Student: The target is a bacterial Fido domain-containing protein: MRFLSLEEVIIIHDDQIERYGGSHGIRDLFLLESAIARLQTTFGGTDLYPSIFLKAAVLAHSLIKNHAFVDGNKRTGTVSMLVFLEINEYKLNISQKKLVEIILKVESGKWSLERFKKTIDINSSKIVK

The starting binder is an antibody Fv: VH: QITLKESGPTLVKPTQTLTLTCTFSGFSMSDDEVSVSWIRQPPGKALEWLASIYGTGQKYNNPSLKSRLTVTKDTSKNQVVLTMTNMDPVDTATYYCARPDRSIPYIRSFGIWGQGTLVTVSS VL: DIQMTQSPSSLSTSVGDRVTITCRASQDIYIKFAWYQQKPGKAPKLLIYAASSLQSGVASRFSGSGSGTDFTFTISSLQPEDVATYFCQQGMGGLWTFGQGTKLEIK

Structure prediction before any mutation:
């Protein structure tokens, strides 16, 4: 299983600012590092987030909630999740509009992390090489 | 199938303004995830990126040419237009429009190219 | 500005030989890196994207490796149709820079 590094998430953020506009900059580097590191958290030697789809949900949720960038946190969280899935050979088949709606429900707390993970799971397909 | 094709003048006099059109099919600039870029290649020399425009309307010009370049889109016509002012014989090159296959942020490569159009700048 | 230093500038070798071409970026570009093939009078053809990923429809004898600043392109067994100019490209920071190219010929 391949994970995104701090550098990779920053590159994704810069790309999202390039595509959509907004201000560059990291507001809180510790919160950014914390969001990225959360995916590999263990409890008693056990992986706290064992599935790729749960890890993808956690990555998006943490990047959005931690608000580590000056601007573009929602887009960065969303695209980081998509890139994480793709480098692990999955493609998420959700329209851009629908994904924004889901992200807003996750951010507001209307959707649980488990519901978000399930939605990612059902709407992802394996990339055939 | 995605295709791109460059059109415009093949001969331009020094100091004139060049206008090139990239006409494409198989995608729309209403899609925020797409982009179209202009790249040129002088005969026997390296490729040079000129400008890019995203479906969002964000535009970027090569800093070495910044004030000379304007890139615009016409979403309804499936066209992207490059304007380059104050042409000089050193600007003689084949001009391409190109785009990435996919909109993954760290995939910053051009998988889809037009055939190119040679523009000669001479008196 | 990120500079790409490509080596060698030209290469002449035999059918069946292993071909190696290198590019060095002046700063860390992660994997925002690609290799292209160009034949006379034609548009560039993308071979390798994201430093090591093979473009669809490209023969498996072509490969790429590296990340950061040092990148390598390999043809495992040179074929006659591989006579072309090969060049690298970086896409870091909203800019694109191309290497000067390597002209590949068969002895």
């Amino acid at each position: 299983m391949r994970f995104l590094s701090l550098e990779e998430v920053i590159i994704i953020h810069d790309d999202q600012i390039e595509r959509y506009g907004g201000s560059h900059g990291i507001r809180d580097l510790f919160l950014l590092e914390s969001a990225i590191a959360r995916l590999q958290t263990t409890f008693g030697g056990t992986d706290l987030y064992p599935s790729i789809f749960l890890k993808a949900a956690v990555l998006a949720h943490s990047l959005i909630k931690n608000h580590a960038f000056v601007d573009g946190n929602k887009r960065t969280g969303t695209v980081s999740m998509l890139v994480f899935l793709e480098i692990n050979e999955y493609k998420l088949n959700i329209s851009q509009k629908k994904l924004v709606e889901i992200i807003l429900k996750v951010e507001s707390g209307k959707w649980s992390l488990e519901r978000f993970k399930k939605t990612i799971d059902i709407n992802s397909s394996k990339i055939v090489k | 199938q995605i295709t791109l094709k460059e059109s415009g003048p093949t001969l331009v006099k020094p100091t004139q303004t060049l206008t090139l059109t990239c006409t494409f099919s198989g995608f729309s600039m209403s899609d925020d995830e797409v982009s179209v870029s202009w790249i040129r290649q002088p005969p026997g020399k390296a490729l040079e990126w000129l400008a890019s425009i995203y479906g969002t309307g964000q535009k970027y010009n090569n800093p070495s040419l910044k004030s000379r370049l304007t890139v615009t889109k016409d979403t309804s016509k499936n066209q992207v237009v490059l304007t380059m002012t104050n042409m000089d014989p050193v600007d003689t090159a084949t001009y391409y429009c190109a785009r990435p296959d996919r909109s993954i942020p760290y995939i910053r490569s051009f998988g889809i190219w037009g055939q190119g159009t040679l523009v000669t700048v001479s008196s | 500005d990120i500079q790409m230093t490509q080596s060698p500038s030209s290469l002449s070798t035999s059918v069946g030989d292993r071909v190696t071409i290198t590019c060095r970026a002046s700063q860390d570009i992660y994997i925002k890196f690609a290799w292209y093939q160009q034949k006379p009078g034609k548009a560039p053809k993308l071979l390798i994207y994201a430093a090591s990923s093979l473009q669809s429809g490209v023969a498996s004898r072509f490969s790429g490796s590296g990340s950061g600043t040092d990148f390598t392109f390999t043809i495992s067994s040179l074929q006659p149709e591989d006579v072309a100019t090969y060049f690298c490209q970086q896409g870091m920071g909203g800019l694109w820079t191309f290497g000067q190219g390597t002209k590949l010929e068969i002895k």

What is the site like?

Tutor: It is mostly helical, mixing charged residues such as Asp14, Glu18 and Arg19 with Tyr20 and the hydrophobic Ile11, Ile12 and Val83. Target residues have no prefix, while H: and L: mark the binder's heavy and light chains, numbered sequentially rather than by an antibody scheme. All structures and outcomes come from comparing computed predictions, not from measurement.

Student: The first mutant changes H:threonine 56 to glutamate. Is that an upgrade over the start?

Tutor: The start has no reliable pose, so H:Thr56 has no contacts to describe. The swap is a predicted downgrade. The mutant cannot be placed reliably either, so contacts offer no explanation.

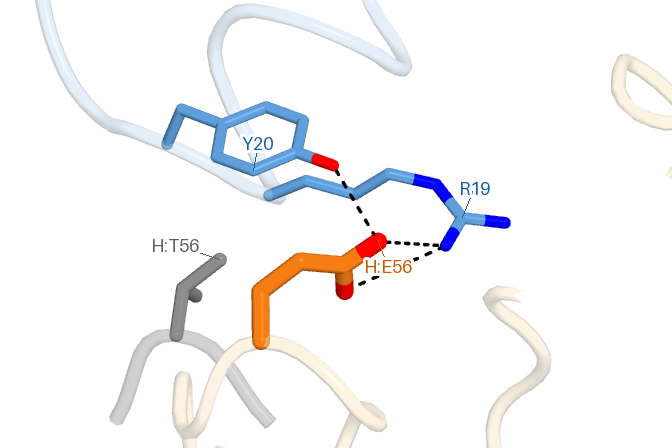
H:threonine 56 to glutamate near Arg19 and Tyr20, with the old side chain gray, the new one orange and target residues blue. These views use one predicted model apiece and draw its polar contacts as dashes; only those that persist from model to model count as bonds in the text.

Student: With H:isoleucine 104 to leucine and H:tyrosine 106 to phenylalanine, both in CDR-H3 and without assigned contacts, does the Fv bind more tightly?

Tutor: Yes, it is predicted to, and it becomes the running best. A pose emerges, with H:Leu104 against Glu86 and H:Phe106 on Glu8, Ile11, Ile12 and Val83. Dropping the hydroxyl plausibly suits that largely hydrophobic patch, though neither swap is tested alone.

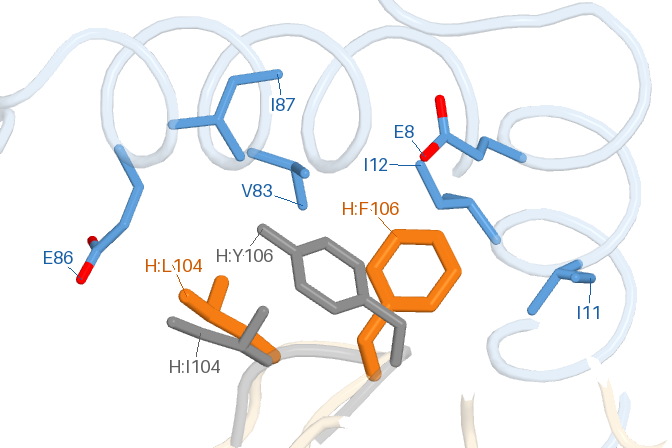
H:isoleucine 104 to leucine and H:tyrosine 106 to phenylalanine, with Glu8, Ile11, Ile12, Val83 and Glu86.

Student: In CDR-H2, H:Thr56 now rests on Arg19 and Tyr20 and hydrogen-bonds to the Arg19 backbone. Would H:threonine 56 to methionine leave binding unaffected?

Tutor: No, predicted binding drops. Methionine still meets Tyr20 but loses the hydrogen bond, and H:Asp32 leaves Tyr20. New contacts from H:Glu33 to Tyr20 and H:Ser103 to Arg19 apparently cannot compensate. Threonine's hydroxyl probably matters here.

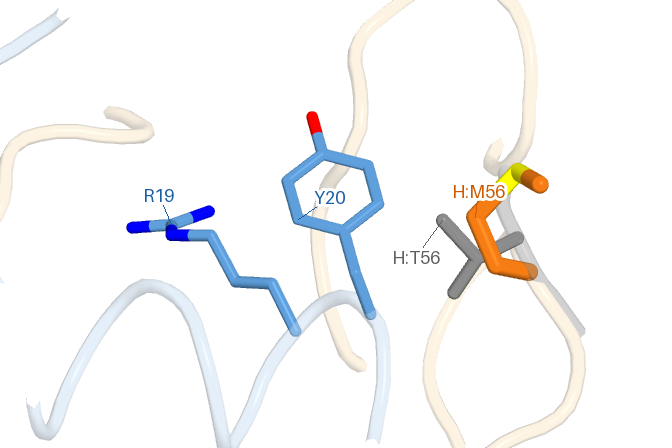
H:threonine 56 to methionine, beside Arg19 and Tyr20.

Student: Could H:proline 105 to histidine, H:arginine 108 to glutamate and L:lysine 32 to leucine together cost some grip?

Tutor: Beforehand, H:Pro105 lies against Ile12, Asp15, Val79 and Val83, H:Arg108 forms salt bridges with Asp15 and Glu18 close to the like-charged Arg19, and L:Lys32 grazes Ile11. Yes, the modelled grip loosens greatly, leaving no credible pose. Glutamate facing two acids is a likely cause, but the other swaps may contribute.

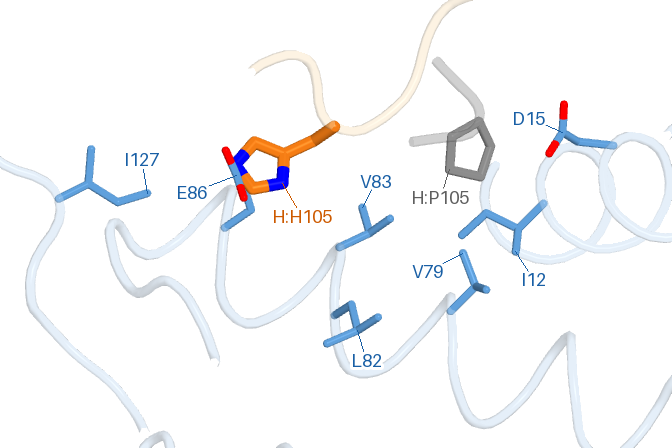
H:proline 105 to histidine, laid onto the earlier pose near Ile12, Asp15, Val79 and Val83.

Student: Take H:glutamine 58 to arginine, H:leucine 104 to isoleucine and L:isoleucine 29 to valine. Would that bind less well?

Tutor: H:Gln58 sits on Arg19 and Tyr20, H:Leu104 sits on Glu86, and L:Ile29 has no lasting contact. No, it is predicted to bind far better, and becomes the running best. H:Arg58 hydrogen-bonds to the Glu18 backbone and lies along Tyr20 and Gly21. H:Ile104 only brushes Glu86, and L:Val29 stays clear.

The pose also shifts, bringing L:Tyr30 onto Ile10 and L:Ile31 onto Glu7 and Glu8, while H:Glu33 leaves Gln96 and H:Pro105 leaves Ile12 and Val83. Arginine may suit the exposed carbonyls at the helix end, but the credit belongs to the combination.

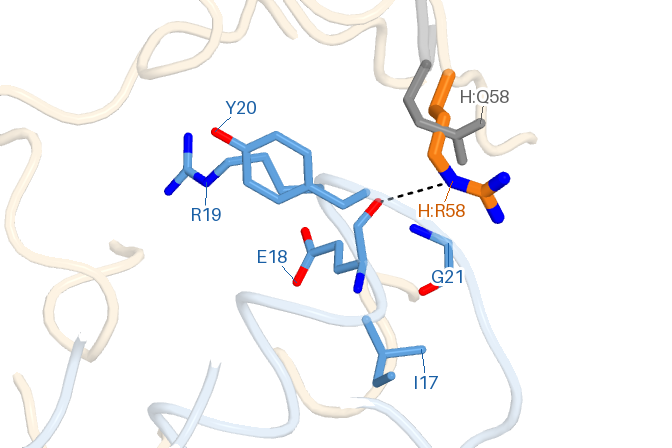
H:glutamine 58 to arginine, with Glu18, Arg19, Tyr20 and Gly21.

Student: So H:Arg58 holds that helix end, while H:Ser103 grazes Arg19. What do H:arginine 58 to aspartate and H:serine 103 to glutamine do?

Tutor: They weaken predicted binding sharply, and the pose becomes uncertain. Aspartate cannot donate arginine's hydrogen bond and may repel Glu18, although H:Gln103 could share the blame.

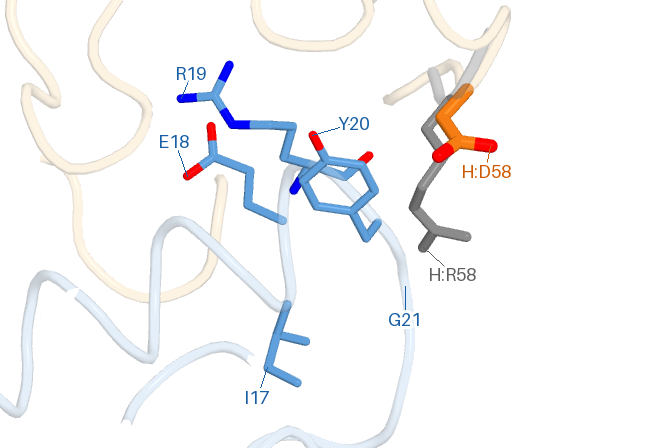
H:arginine 58 to aspartate, laid onto the earlier pose near Glu18, Tyr20 and Gly21.

Student: In CDR-H1, H:Glu33 hydrogen-bonds to Arg19 through its own backbone. Is H:glutamate 33 to tryptophan an upgrade?

Tutor: No, it is a large predicted downgrade. Tryptophan keeps that bond and reaches Val79 and Leu82, but L:Ile31 loses Ile11, L:Lys32 loses its salt bridge to Asp14, and L:Met92 also leaves Asp14. The bulky ring may gain its contacts by levering the light chain away.

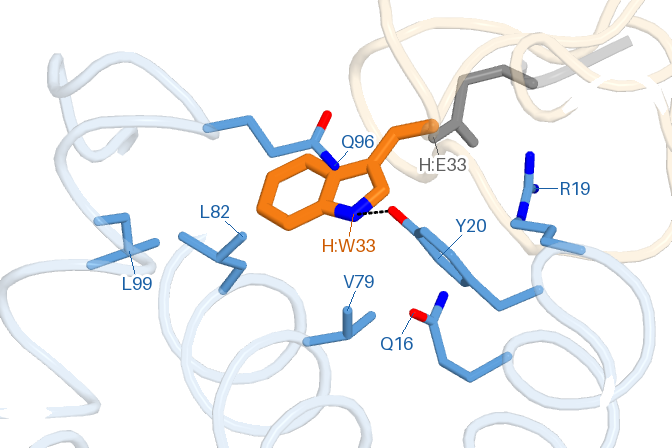
H:glutamate 33 to tryptophan, with Arg19, Tyr20, Val79 and Leu82.

Student: H:Asp32 leans on Tyr20, and H:Phe106 on Ile11, Ile12 and Val83. Do H:aspartate 32 to glutamine and H:phenylalanine 106 to methionine give tighter binding?

Tutor: No, computed binding is essentially unchanged, so the running best stays. H:Gln32 still meets Tyr20, and H:Met106 covers Glu8, Ile11 and Ile12. A flexible hydrophobic side chain seems able to stand in for the ring.

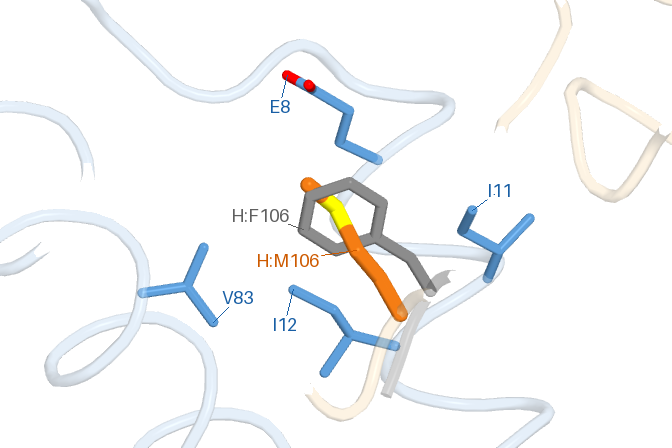
H:phenylalanine 106 to methionine, with Glu8, Ile11, Ile12 and Val83.

Student: Is it true that H:glutamate 33 to tyrosine, L:glycine 91 to tyrosine and L:glycine 93 to arginine would leave binding unaffected?

Tutor: H:Glu33 has its backbone bond to Arg19. In CDR-L3, L:Gly91 skims Asp14 and Glu18, and the L:Gly93 backbone hydrogen-bonds to Asp14. No, predicted binding drops steeply. H:Tyr33 keeps its bond and rests on Arg19, but L:Tyr91 finds no stable partner and L:Arg93 merely brushes Glu18 and His24. L:Lys32 loses its Glu18 salt bridge, L:Ile31 leaves Glu8 and L:Met92 leaves Asp14. Added bulk probably displaces the light chain, though which swap does so is unclear.

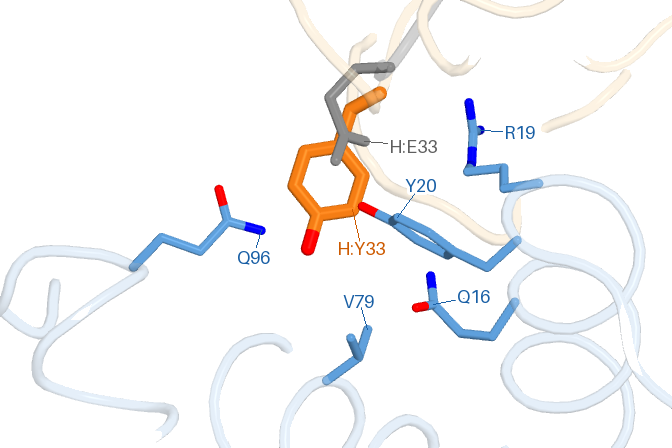
H:glutamate 33 to tyrosine, with Gln16, Arg19 and Tyr20.

Student: H:Asp32 touches Tyr20, while L:Met92 and L:Gly93 both engage Asp14. Would a mutant with H:aspartate 32 to proline, L:methionine 92 to glutamine and L:glycine 93 to arginine bind less well?

Tutor: Yes, less well in the prediction. H:Pro32 keeps Tyr20, H:Pro105 gains Ile12, and L:Arg93 forms a salt bridge with Asp14 and touches His24. However, L:Gln92 disengages, and L:Tyr30 and L:Ile31 lose Ile10, Glu7 and Glu8. Those losses seem to outweigh the gains.

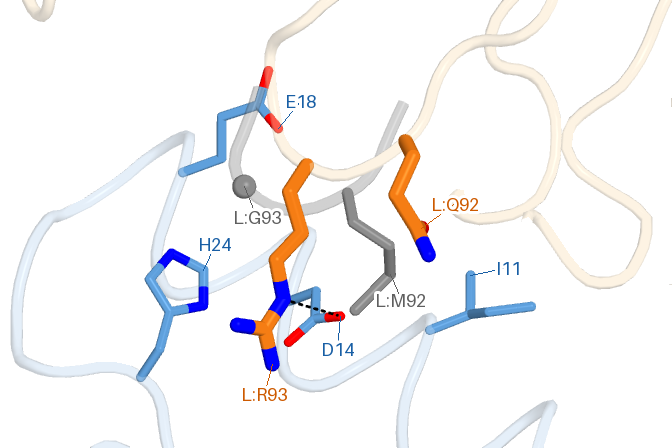
L:methionine 92 to glutamine and L:glycine 93 to arginine, with Ile11, Asp14, Glu18 and His24.

Student: Could L:methionine 92 to glutamine alone, replacing that side chain on Asp14, cost some grip?

Tutor: Yes, the modelled grip loosens. Glutamine again disengages and the same CDR-L1 contacts go, although H:Pro105 gains Ile12, and H:Phe106 and L:Tyr30 reach Glu8. This swap is enough to cause those losses, suggesting that methionine's packing helps seat the light chain.

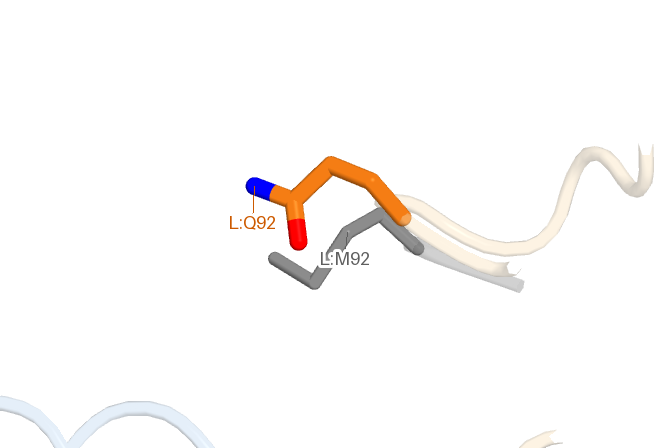
L:methionine 92 to glutamine, with the old binder laid onto the new pose.

Student: What do H:tyrosine 54 to arginine, H:phenylalanine 106 to tyrosine and L:glycine 91 to asparagine do to binding?

Tutor: H:Tyr54 hydrogen-bonds to Glu18 and lies against it and Arg19, H:Phe106 covers the hydrophobic patch, and L:Gly91 skims Asp14 and Glu18. The swaps greatly weaken predicted binding, and no dependable pose remains. H:Arg54 may repel Arg19, and the restored hydroxyl on H:Tyr106 may be costly to bury, but the effects cannot be separated.

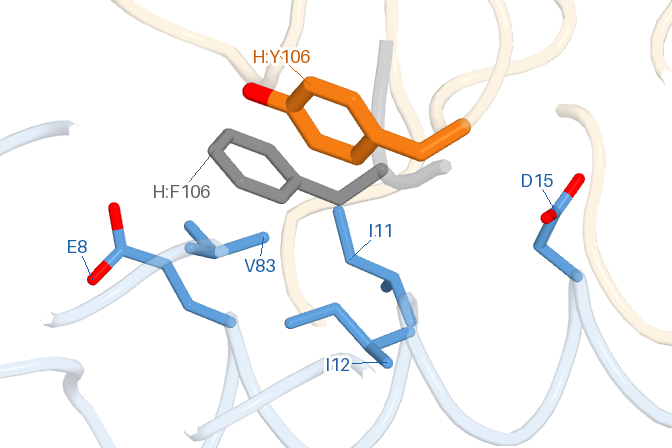
H:phenylalanine 106 to tyrosine, laid onto the earlier pose near Ile11, Ile12 and Val83.

Student: H:Phe110, in CDR-H3, makes no persistent target contact. Is H:phenylalanine 110 to arginine an upgrade?

Tutor: Yes, it is a predicted upgrade and becomes the running best. Arginine makes no persistent contact either, so direct contacts do not explain it. An effect on loop shape is possible.

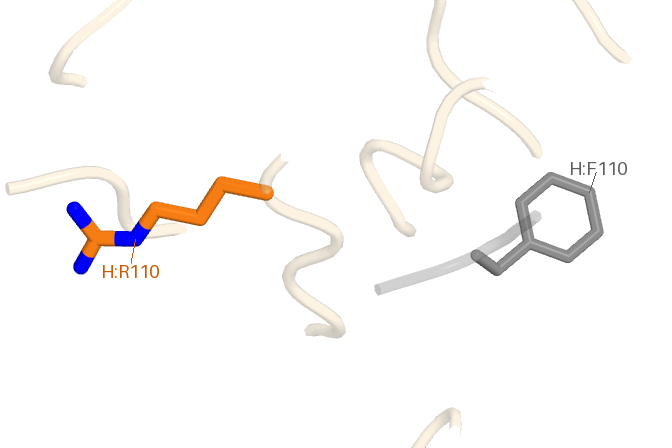
H:phenylalanine 110 to arginine, with the old binder laid onto the new pose.

Student: With H:valine 34 to aspartate, L:lysine 32 to tyrosine and L:glycine 94 to tyrosine, is binding tighter?

Tutor: H:Val34 lightly touches Arg19, and L:Gly94 grazes Asp14 and Glu18. L:Lys32 forms salt bridges with both those acids and rests on Ile11. No, computed binding is far weaker, with no trustworthy pose. Losing those bridges is a plausible reason, though not an isolated one.

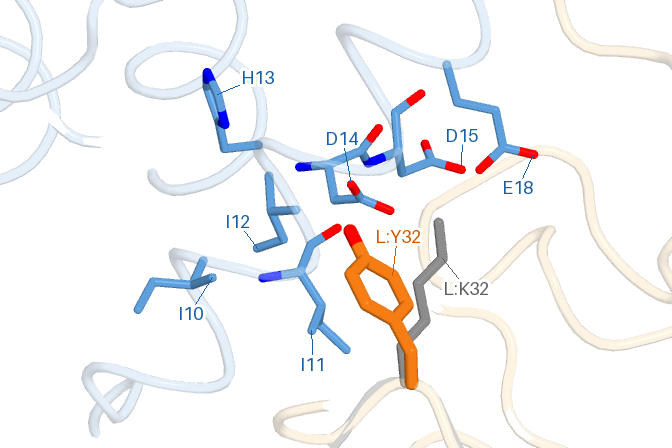
L:lysine 32 to tyrosine, laid onto the earlier pose near Ile11, Asp14 and Glu18.

Student: L:Tyr30 lies on Ile10, near that bridging lysine. Would L:tyrosine 30 to tryptophan and L:lysine 32 to valine leave binding unaffected?

Tutor: No, expected binding falls a long way, and the Fv cannot be placed with confidence. Every mutant lacking L:Lys32 fares badly, which suggests its charge matters, although each carries other swaps.

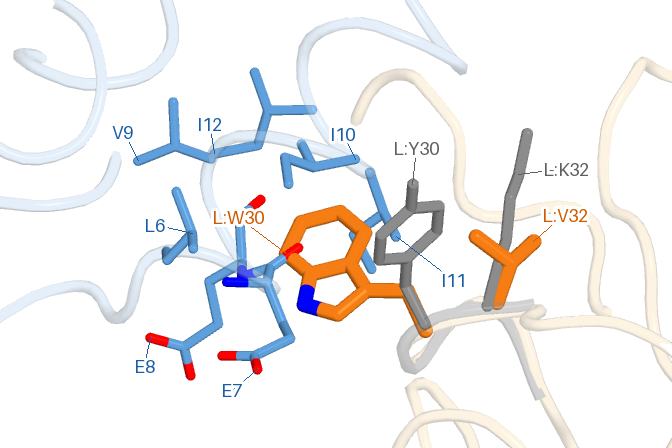
L:tyrosine 30 to tryptophan and L:lysine 32 to valine, laid onto the earlier pose near Glu7, Ile10 and Ile11.

Student: H:Glu33 now hydrogen-bonds to Tyr20 as well as Arg19, and L:Gly93 to Asp14. Would H:glutamate 33 to serine with L:glycine 93 to tyrosine bind less well?

Tutor: No, about as well by prediction, so neither swap is kept. H:Ser33 only grazes Arg19, while L:Tyr93 retains the backbone bond to Asp14 and adds contact with His24. Both swaps may be tolerated, or a loss and a gain may cancel.

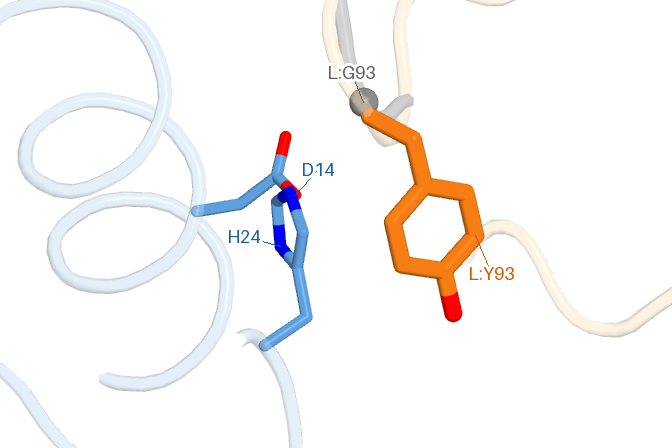
L:glycine 93 to tyrosine, with Asp14 and His24.

Student: Which design is best overall?

Tutor: The one carrying H:glutamine 58 to arginine, H:tyrosine 106 to phenylalanine, H:phenylalanine 110 to arginine and L:isoleucine 29 to valine. It has a confidently modelled interface and is predicted to bind far better than the start: VH: QITLKESGPTLVKPTQTLTLTCTFSGFSMSDDEVSVSWIRQPPGKALEWLASIYGTGRKYNNPSLKSRLTVTKDTSKNQVVLTMTNMDPVDTATYYCARPDRSIPFIRSRGIWGQGTLVTVSS VL: DIQMTQSPSSLSTSVGDRVTITCRASQDVYIKFAWYQQKPGKAPKLLIYAASSLQSGVASRFSGSGSGTDFTFTISSLQPEDVATYFCQQGMGGLWTFGQGTKLEIK

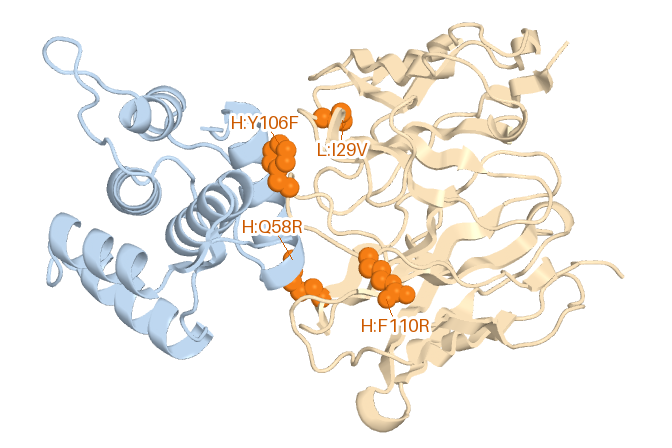
The whole final complex, with the target pale blue, the binder pale orange and side chains that differ from the start as orange spheres.

Student: What does this target want from a binder?

Tutor: Around Glu18 to Gly21, the predictions favor side chains that both pack and donate hydrogen bonds: H:Tyr54, H:Thr56, H:Arg58 and H:Tyr60, the last three bonding to target backbone.

In CDR-H3 they favor hydrophobic residues, including H:Phe106, where methionine also seems acceptable. In the final pose that ring has moved onto Arg2, Val83 and Ile87, with H:Ile104 on Ile12, H:Pro105 on Ile11 and H:Ile107 on Val83. H:Arg110 appears to help indirectly.

Opposite the helix's acids they favor positive charge, with L:Lys32 bridging Asp14 and Glu18 and H:Arg102 pairing with Asp15, supported by packing from L:Tyr30, L:Ile31 and L:Met92.

They disfavor H:Glu56, H:Met56, H:Trp33 and L:Gln92. Less certainly, since the evidence comes from combined swaps, they disfavor acids replacing H:Arg58 or H:Arg108, a return to H:Tyr106, larger residues at L:Gly91 and the loss of L:Lys32.